# Shaping a minibinder against SecB

The target is SecB, a bacterial protein-export chaperone, here from an unclassified Psychrobacter. The binder is a 94-residue miniprotein. Every structure and binding verdict here comes from a computed prediction, with nothing measured at the bench.

Target sequence: MKHHPIQLKSIQIKKLYLEVFNKSLSDKEDFDVDLQFKIGSKLPEDNKDIIIVNFICNVQKVEGFQIEVNLFGIFEIEGEFPRDKVEHWAHHNAPLILLPYVRENVASLCVRSDLDFHLPLIEVPTFRYEK

Starting design: GRRILSLEEIEEKMRRLAEKMLELVESGKLSEEKLERAEELYNKASKDEPGIYFFFGKRGNIIEGRFHIRKPPETEEEKEKATEYLDFMDEILN

Predicted structure:
């Protein structure tokens, strides 16, 4: 397998939040869920080989529950990569790498509160619907 | 005349348009007027209609994505509404 010149070095959790407002409504199988994603990127001035990508996922089921997972991926440019394409990579590719970790944290929160919810497989910008 | 898409066709067109919108938004190639029209379309369509609706915006180096996920469209009327949304979004993004 060919390794990409940008590699994930660590993931840091900034926030894990779950609030259950009504367990009965949280368990309704109506697929009425609002998802919001925010993807931010930063190249620290003191280390230009580091890319910090923030992935914030907010999930709300009306009157049932709300979840927020906020994490950072710390990536390192270890090989040749066009520097004018780093921001594009951070917005299009890094989220694909971070999404499984976001999904795992959402699942963990749901298990701890006995919620029967799974984050859908969404492919945006490179997320794909579950087959 | 407008053809009502099957569920599979709706999902594929939604994926394609979401990818296109993200690329336009990230690259700065989507005008402010088109972005506002797309957001208005999303806000209107996502209130009560079955299906999955999307919107992307960019503020500085932060990409914001929004999705509203409802049950899959099942009736012909529900699929027609989803198709209409995708056709309007396609027009805005072209």
């Amino acid at each position: 397998m060919k390794h990409h010149p940008i590699q994930l070095k660590s993931i840091q959790i900034k926030k894990l939040y779950l609030e259950v407002f009504n367990k009965s409504l949280s368990d309704k199988e109506d697929f009425d869920v609002d998802l919001q994603f925010k993807i931010g990127s930063k190249l620290p001035e003191d280390n230009k080989d580091i890319i910090i990508v923030n992935f914030i996922c907010n999930v709300q089921k009306v009157e049932g529950f709300q979840i927020e997972v906020n994490l950072f991926g710390i990536f390192e440019i270890e090989g040749e990569f066009p520097r004018d394409k780093v921001e594009h990579w951070a917005h299009h590719n890094a989220p694909l790498i971070l999404l499984p970790y976001v999904r795992e944290n959402v699942a963990s929160l749901c298990v701890r509160s006995d919620l029967d919810f799974h984050l859908p497989l969404i492919e945006v910008p490179t997320f794909r619907y579950e087959k | 005349g407008r053809r009502i898409l099957s569920l599979e066709e709706i999902e594929e067109k939604m994926r394609r348009l979401a990818e296109k919108m993200l690329e336009l938004v990230e690259s700065g190639k989507l005008s402010e007027e088109k972005l506002e029209r797309a957001e208005e379309l999303y806000n209107k369509a996502s209130k009560d209609e079955p299906g999955i609706y999307f919107f992307f915006g960019k503020r500085g180096n932060i990409i914001e994505g929004r999705f509203h996920i409802r049950k899959p469209p099942e009736t012909e009327e529900e699929k027609e509404k989803a198709t209409e949304y995708l056709d309007f979004m396609d027009e805005i993004l072209n």

In the starting model, the binder's second strand pairs with a target strand, with binder I63, G65, F67 and I69 hydrogen-bonding through their backbones to target I39, F37, L35 and V33. The following loop meets target F31 and D32. The binder's first helix lies across target P125 and the helical histidines H88, H91 and H92.

Each variant carries one replacement and is compared with the reference, the best design so far. The starting design is the first reference.

## 1. E23→L

The E23→L variant is predicted to bind about as well as the reference. In the binder's first helix, glutamate hydrogen-bonds to target H88, whereas leucine rests against target H92. Trading a polar contact for a nonpolar one appears to break even, and the reference stays.

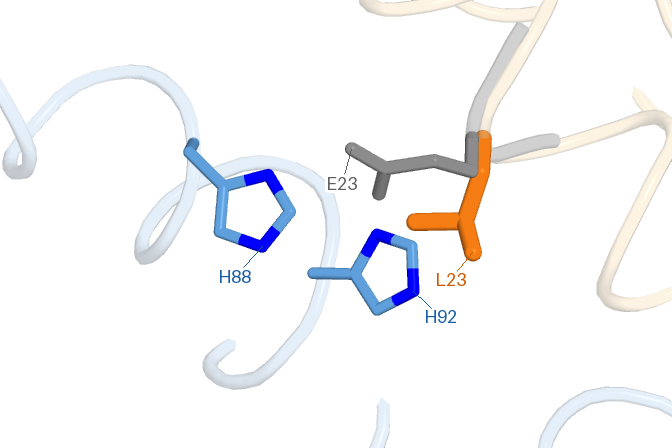
E23→L beside target H88 and H92, with the old side chain gray, the new one orange and target residues blue. These views use one predicted model apiece and draw its polar contacts as dashes; the text counts only contacts that most of the models share.

## 2. D90→E

The binder bearing D90→E is expected to hold the target about as well as the reference does. Neither residue, in the binder's third helix, makes a lasting target contact. Lengthening an acid here seems to matter little, and the replacement is not kept.

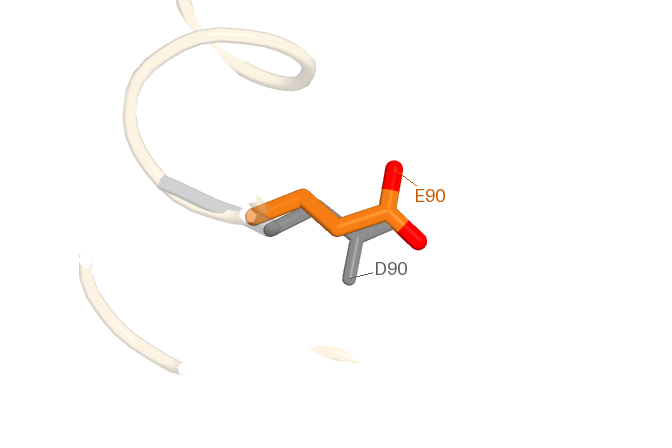
D90→E, with no target residue near enough to draw.

## 3. F56→L

With F56→L introduced, predicted affinity falls. In this reference, the phenylalanine on the binder's first strand has no steady target contact. Leucine reaches target T126, but binder E26 stops packing against target H88 and H91. The ring may help position its neighbors, so it stays.

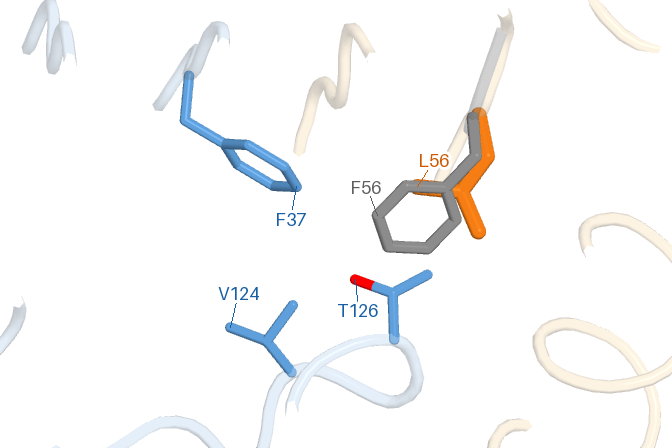
F56→L with target F37, V124 and T126.

## 4. E64→R

For E64→R, computed binding is sharply down. The glutamate, on the binder's pairing strand, lies against target K38; with arginine, the complex cannot be modelled with confidence. Placing a positive charge beside a lysine is a plausible cause. E64 is retained.

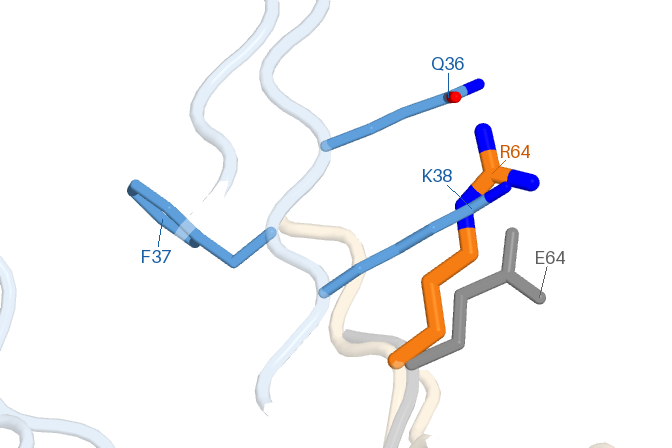
E64→R laid onto the earlier design's pose, with target Q36, F37 and K38.

## 5. G65→M

In the G65→M variant, predicted recognition of the target is greatly improved. Glycine offers only backbone hydrogen bonding to target F37. Methionine preserves that pairing and also packs against F37, probably filling space that glycine leaves empty with a flexible, nonpolar side chain. This variant becomes the reference.

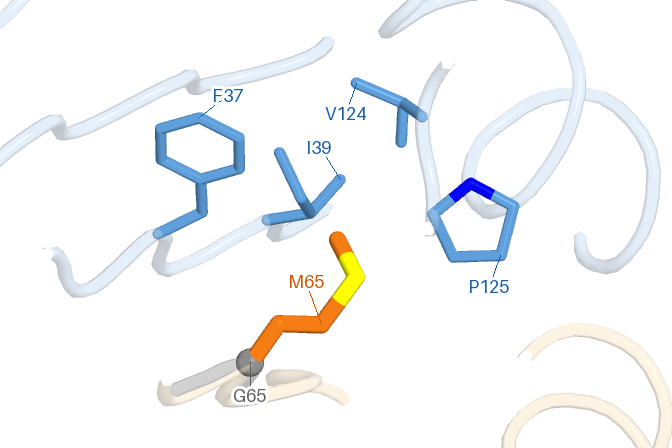
G65→M with target F37, I39, V124 and P125.

## 6. F67→E

Following F67→E, the target is expected to be bound far more weakly. From the pairing strand, phenylalanine nestles among target L35, F37, P125 and F127. Glutamate yields no reliable model of the complex, likely because it puts a charge in this oily patch. F67 stays.

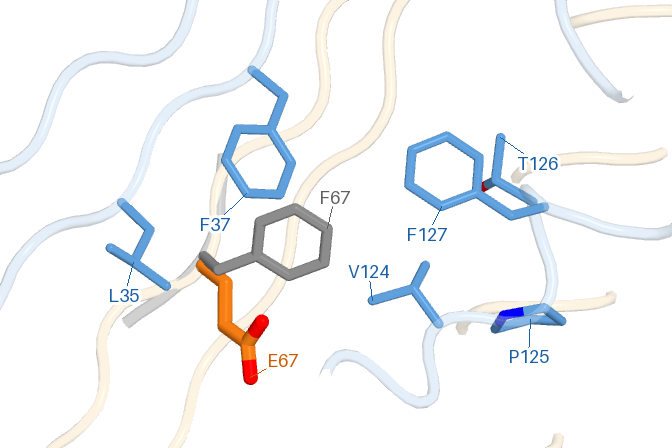
F67→E with target L35, F37, V124, P125, T126 and F127.

## 7. A18→V

Set against the reference, A18→V is far inferior in predicted binding. Both alanine and valine touch target P125 from the first helix, but with valine, binder F56 loses its packing on P125 and binder F67 its packing on target F37. A branched side chain may fit awkwardly here and displace nearby contacts. Alanine is kept.

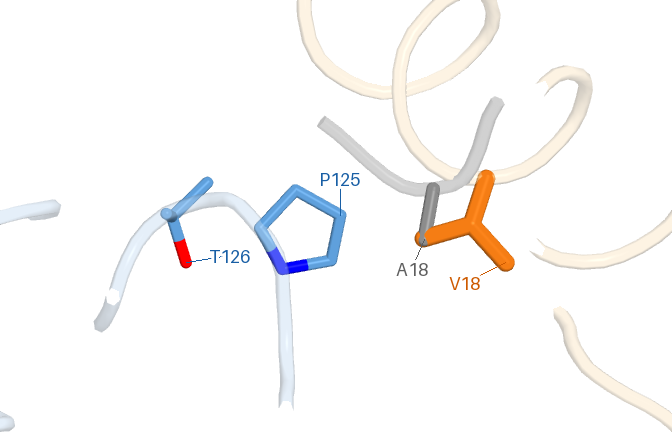
A18→V beside target P125 and T126.

## 8. G51→W

The binder carrying G51→W is predicted to grip the target much less well. This loop glycine makes a backbone hydrogen bond to target Y129. Tryptophan finds no stable contact, and binder A18 loses touch with target P125. The loop may need glycine's small size or backbone freedom, and the replacement is dropped.

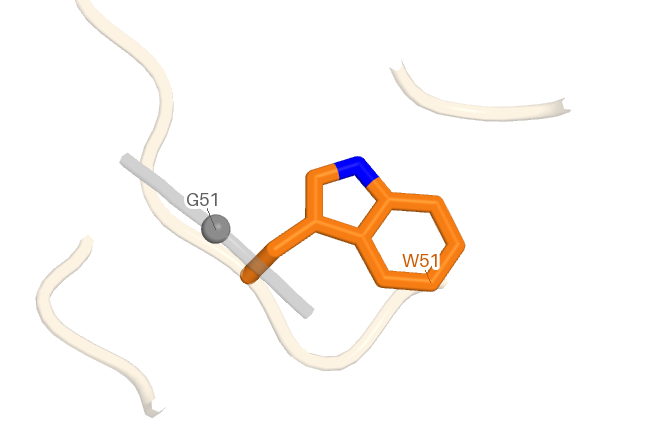
G51→W with the old binder laid onto the new pose and no target residue close enough to draw.

## 9. K71→R

With K71→R in place, modelled affinity rises. In the loop after the pairing strand, lysine's backbone hydrogen-bonds to target Y129, while arginine only grazes target D30 and F31. Next door, binder R70 gains a salt bridge to target D34 and a hydrogen bond to the backbone of target V33, although binder H68 loses its bond to target D32. The benefit may therefore be indirect. This variant, which also carries M65, becomes the reference.

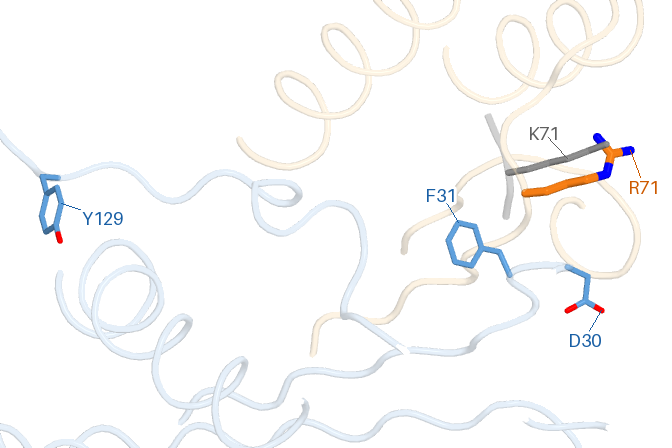
K71→R with target D30, F31 and Y129.

## 10. S27→D

The prediction for S27→D is essentially flat. Neither serine nor aspartate steadily contacts the target from this first-helix position. Binder E26 gains a hydrogen bond to target H91 and binder R70 loses its backbone pairing with target F31, with no evident net effect. The reference stands.

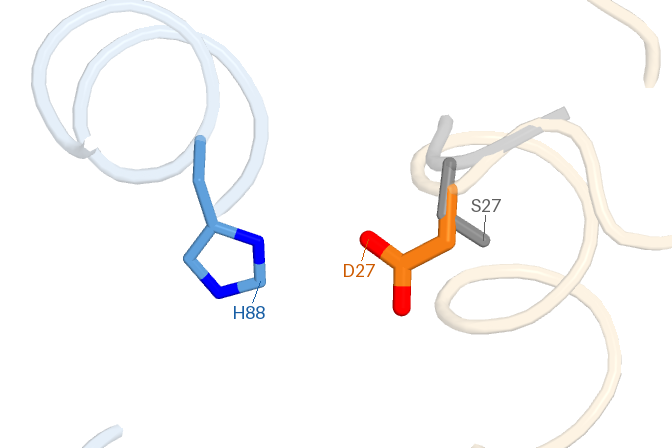
S27→D near target H88.

## 11. F67→D

In the F67→D variant, computed recognition is far poorer. The ring that packs against target L35, F37 and P125 gives way to a short acid, and no trustworthy binding pose emerges. As with glutamate, losing nonpolar bulk while introducing charge is the likely problem. F67 remains.

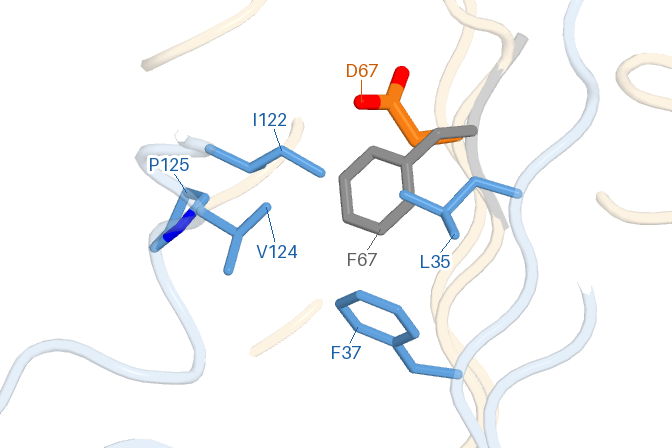
F67→D with target L35, F37, I122, V124 and P125.

## 12. F56→A

After F56→A, the target is predicted to be held much more loosely. In the current reference, F56 packs against target P125, a contact alanine does not maintain. Binder E26 also loses its packing on target H88, and binder N61 its bond to the backbone of target S41. Removing the ring seems to unsettle the wider interface, so it is kept.

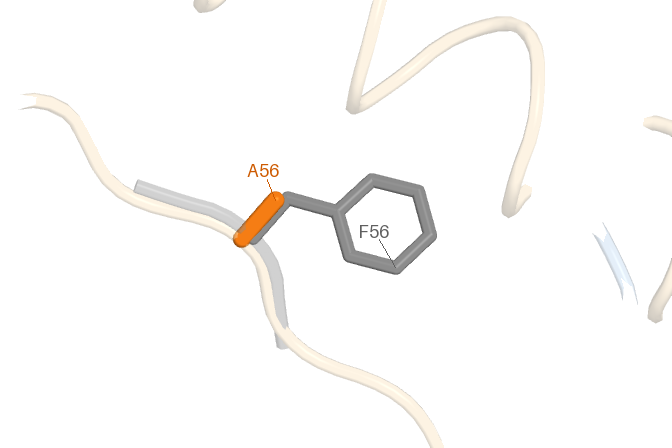
F56→A with the old binder laid onto the new pose and no target residue within drawing range.

## 13. F56→M

Compared with the reference, F56→M is about equal in predicted binding. Methionine gives up the packing on target P125 and only brushes target H92, while some first-helix contacts with the target histidines disappear. The contacts do not explain the tie, though methionine's flexibility may let it fill the ring's space better than leucine or alanine. The reference is unchanged.

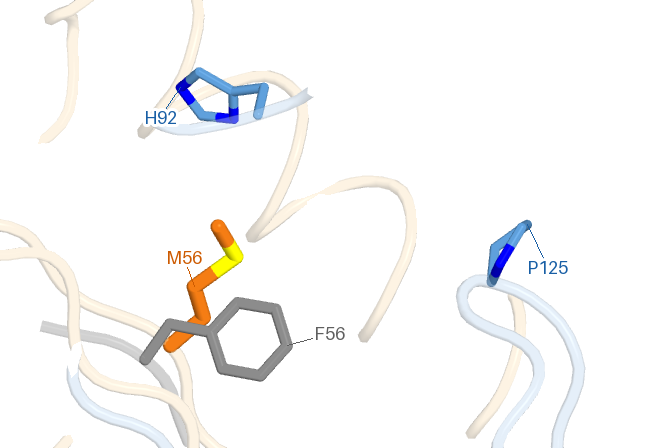
F56→M with target H92 and P125.

## 14. A18→R

The binder with A18→R is expected to hold the target less well. Arginine barely reaches target P125, where alanine packs, and binder F67 again loses contact with target F37. Both replacements suggest a snug site suited to alanine. Arginine may cost less than valine because its flexible chain can bend away. A18 stays.

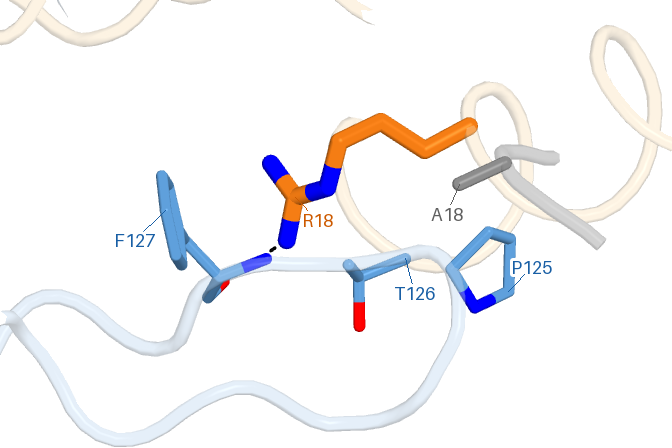
A18→R with target P125, T126 and F127.

## 15. R70→I

With R70→I introduced, predicted affinity drops steeply. This loop arginine forms salt bridges with target D32 and D34 and hydrogen bonds with the backbones of target F31 and V33. Isoleucine keeps only the packing against D32, and the binder shifts on the target. The acidic patch appears to need a positive, hydrogen-bonding partner, so R70 is retained.

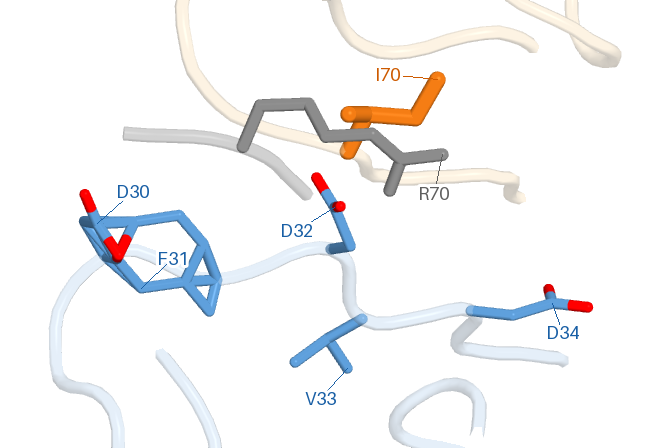
R70→I along target D30, F31, D32, V33 and D34.

## 16. I69→T

For I69→T, modelled binding is far down. At the end of the pairing strand, isoleucine packs against target V33, L35 and P120. Threonine keeps the backbone pairing with V33 but none of that packing, probably because it is smaller and more polar. Strand pairing alone seems insufficient here, and I69 stays.

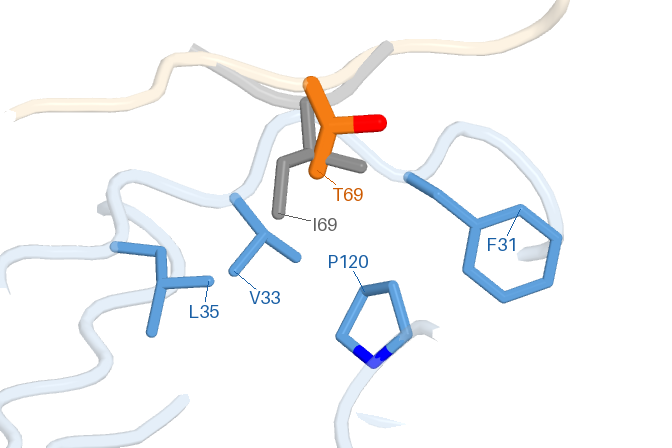
I69→T with target F31, V33, L35 and P120.

## 17. E26→I

In the E26→I variant, predicted recognition improves. From the first helix, glutamate packs against target H88, H91 and H92 but sits close to the like charge of target E87. Isoleucine keeps the histidine contacts without that charge, which probably relieves repulsion. Elsewhere, binder H68 gains packing on target D34 and binder I69 loses it on target P120. This variant becomes the reference.

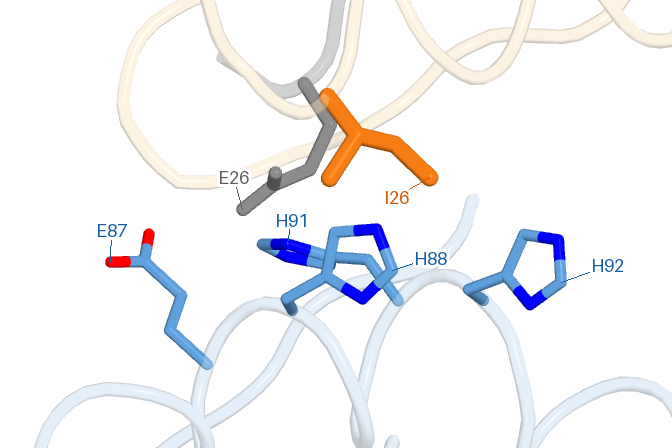
E26→I with target E87, H88, H91 and H92.

## 18. F56→W

Following F56→W, the target is expected to be bound far less well. Tryptophan touches target P125 as phenylalanine does, but binder F67 loses its own contact with P125, and binder H68 its packing on target D34. The larger ring may crowd its neighbors. Taken with leucine, alanine and methionine, this suggests that both size and shape matter here. F56 is kept.

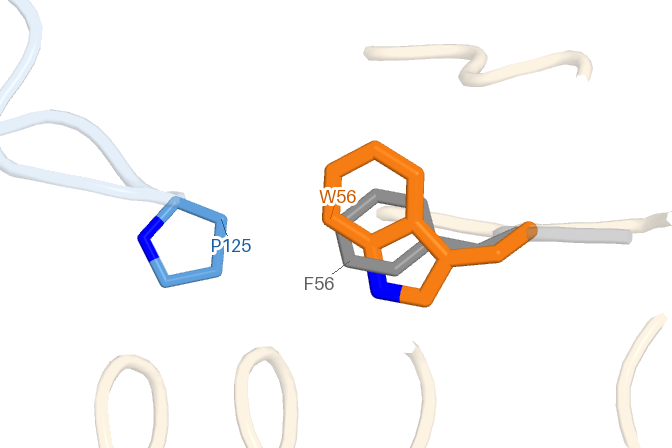
F56→W beside target P125.

## The resulting design

The best design overall combines G65→M, K71→R and E26→I. It is predicted to bind far better than the start, with a confidently modelled interface.

Final sequence: GRRILSLEEIEEKMRRLAEKMLELVISGKLSEEKLERAEELYNKASKDEPGIYFFFGKRGNIIEMRFHIRRPPETEEEKEKATEYLDFMDEILN

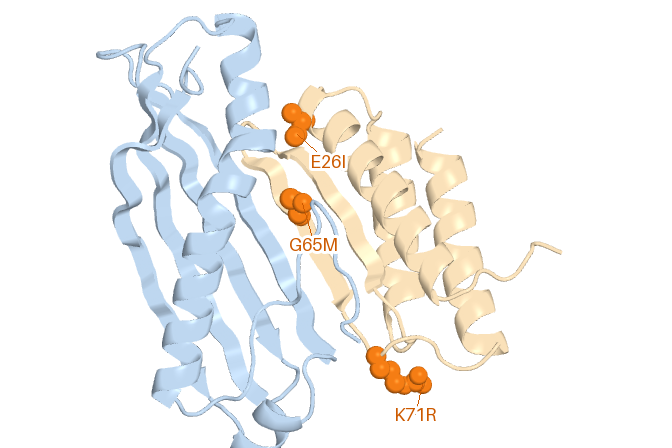
The whole final complex, with the target pale blue, the binder pale orange and side chains that differ from the start as orange spheres.

## What this target wants from a binder

The predictions favor a strand paired with target V33 through I39 and backed by nonpolar side chains: methionine at binder position 65, phenylalanine at 67 and isoleucine at 69. Together they cover target L35, F37, P125 and F127. Acids at 67 and threonine at 69 are strongly disfavored.

Around target P125, the models favor a close fit, with alanine at binder position 18 and phenylalanine at 56. Methionine is tolerated at 56, but leucine, alanine and tryptophan are best avoided, as are valine and arginine at 18. The loop meeting target Y129 fares much better with glycine at 51 than with tryptophan.

Charges should suit their surroundings. The predictions favor binder R70 against target D32 and D34, arginine over lysine at 71, glutamate over arginine at 64 beside target K38, and isoleucine over glutamate at 26, on the target histidines near E87. The replacements tried at binder positions 23, 27 and 90 make little predicted difference.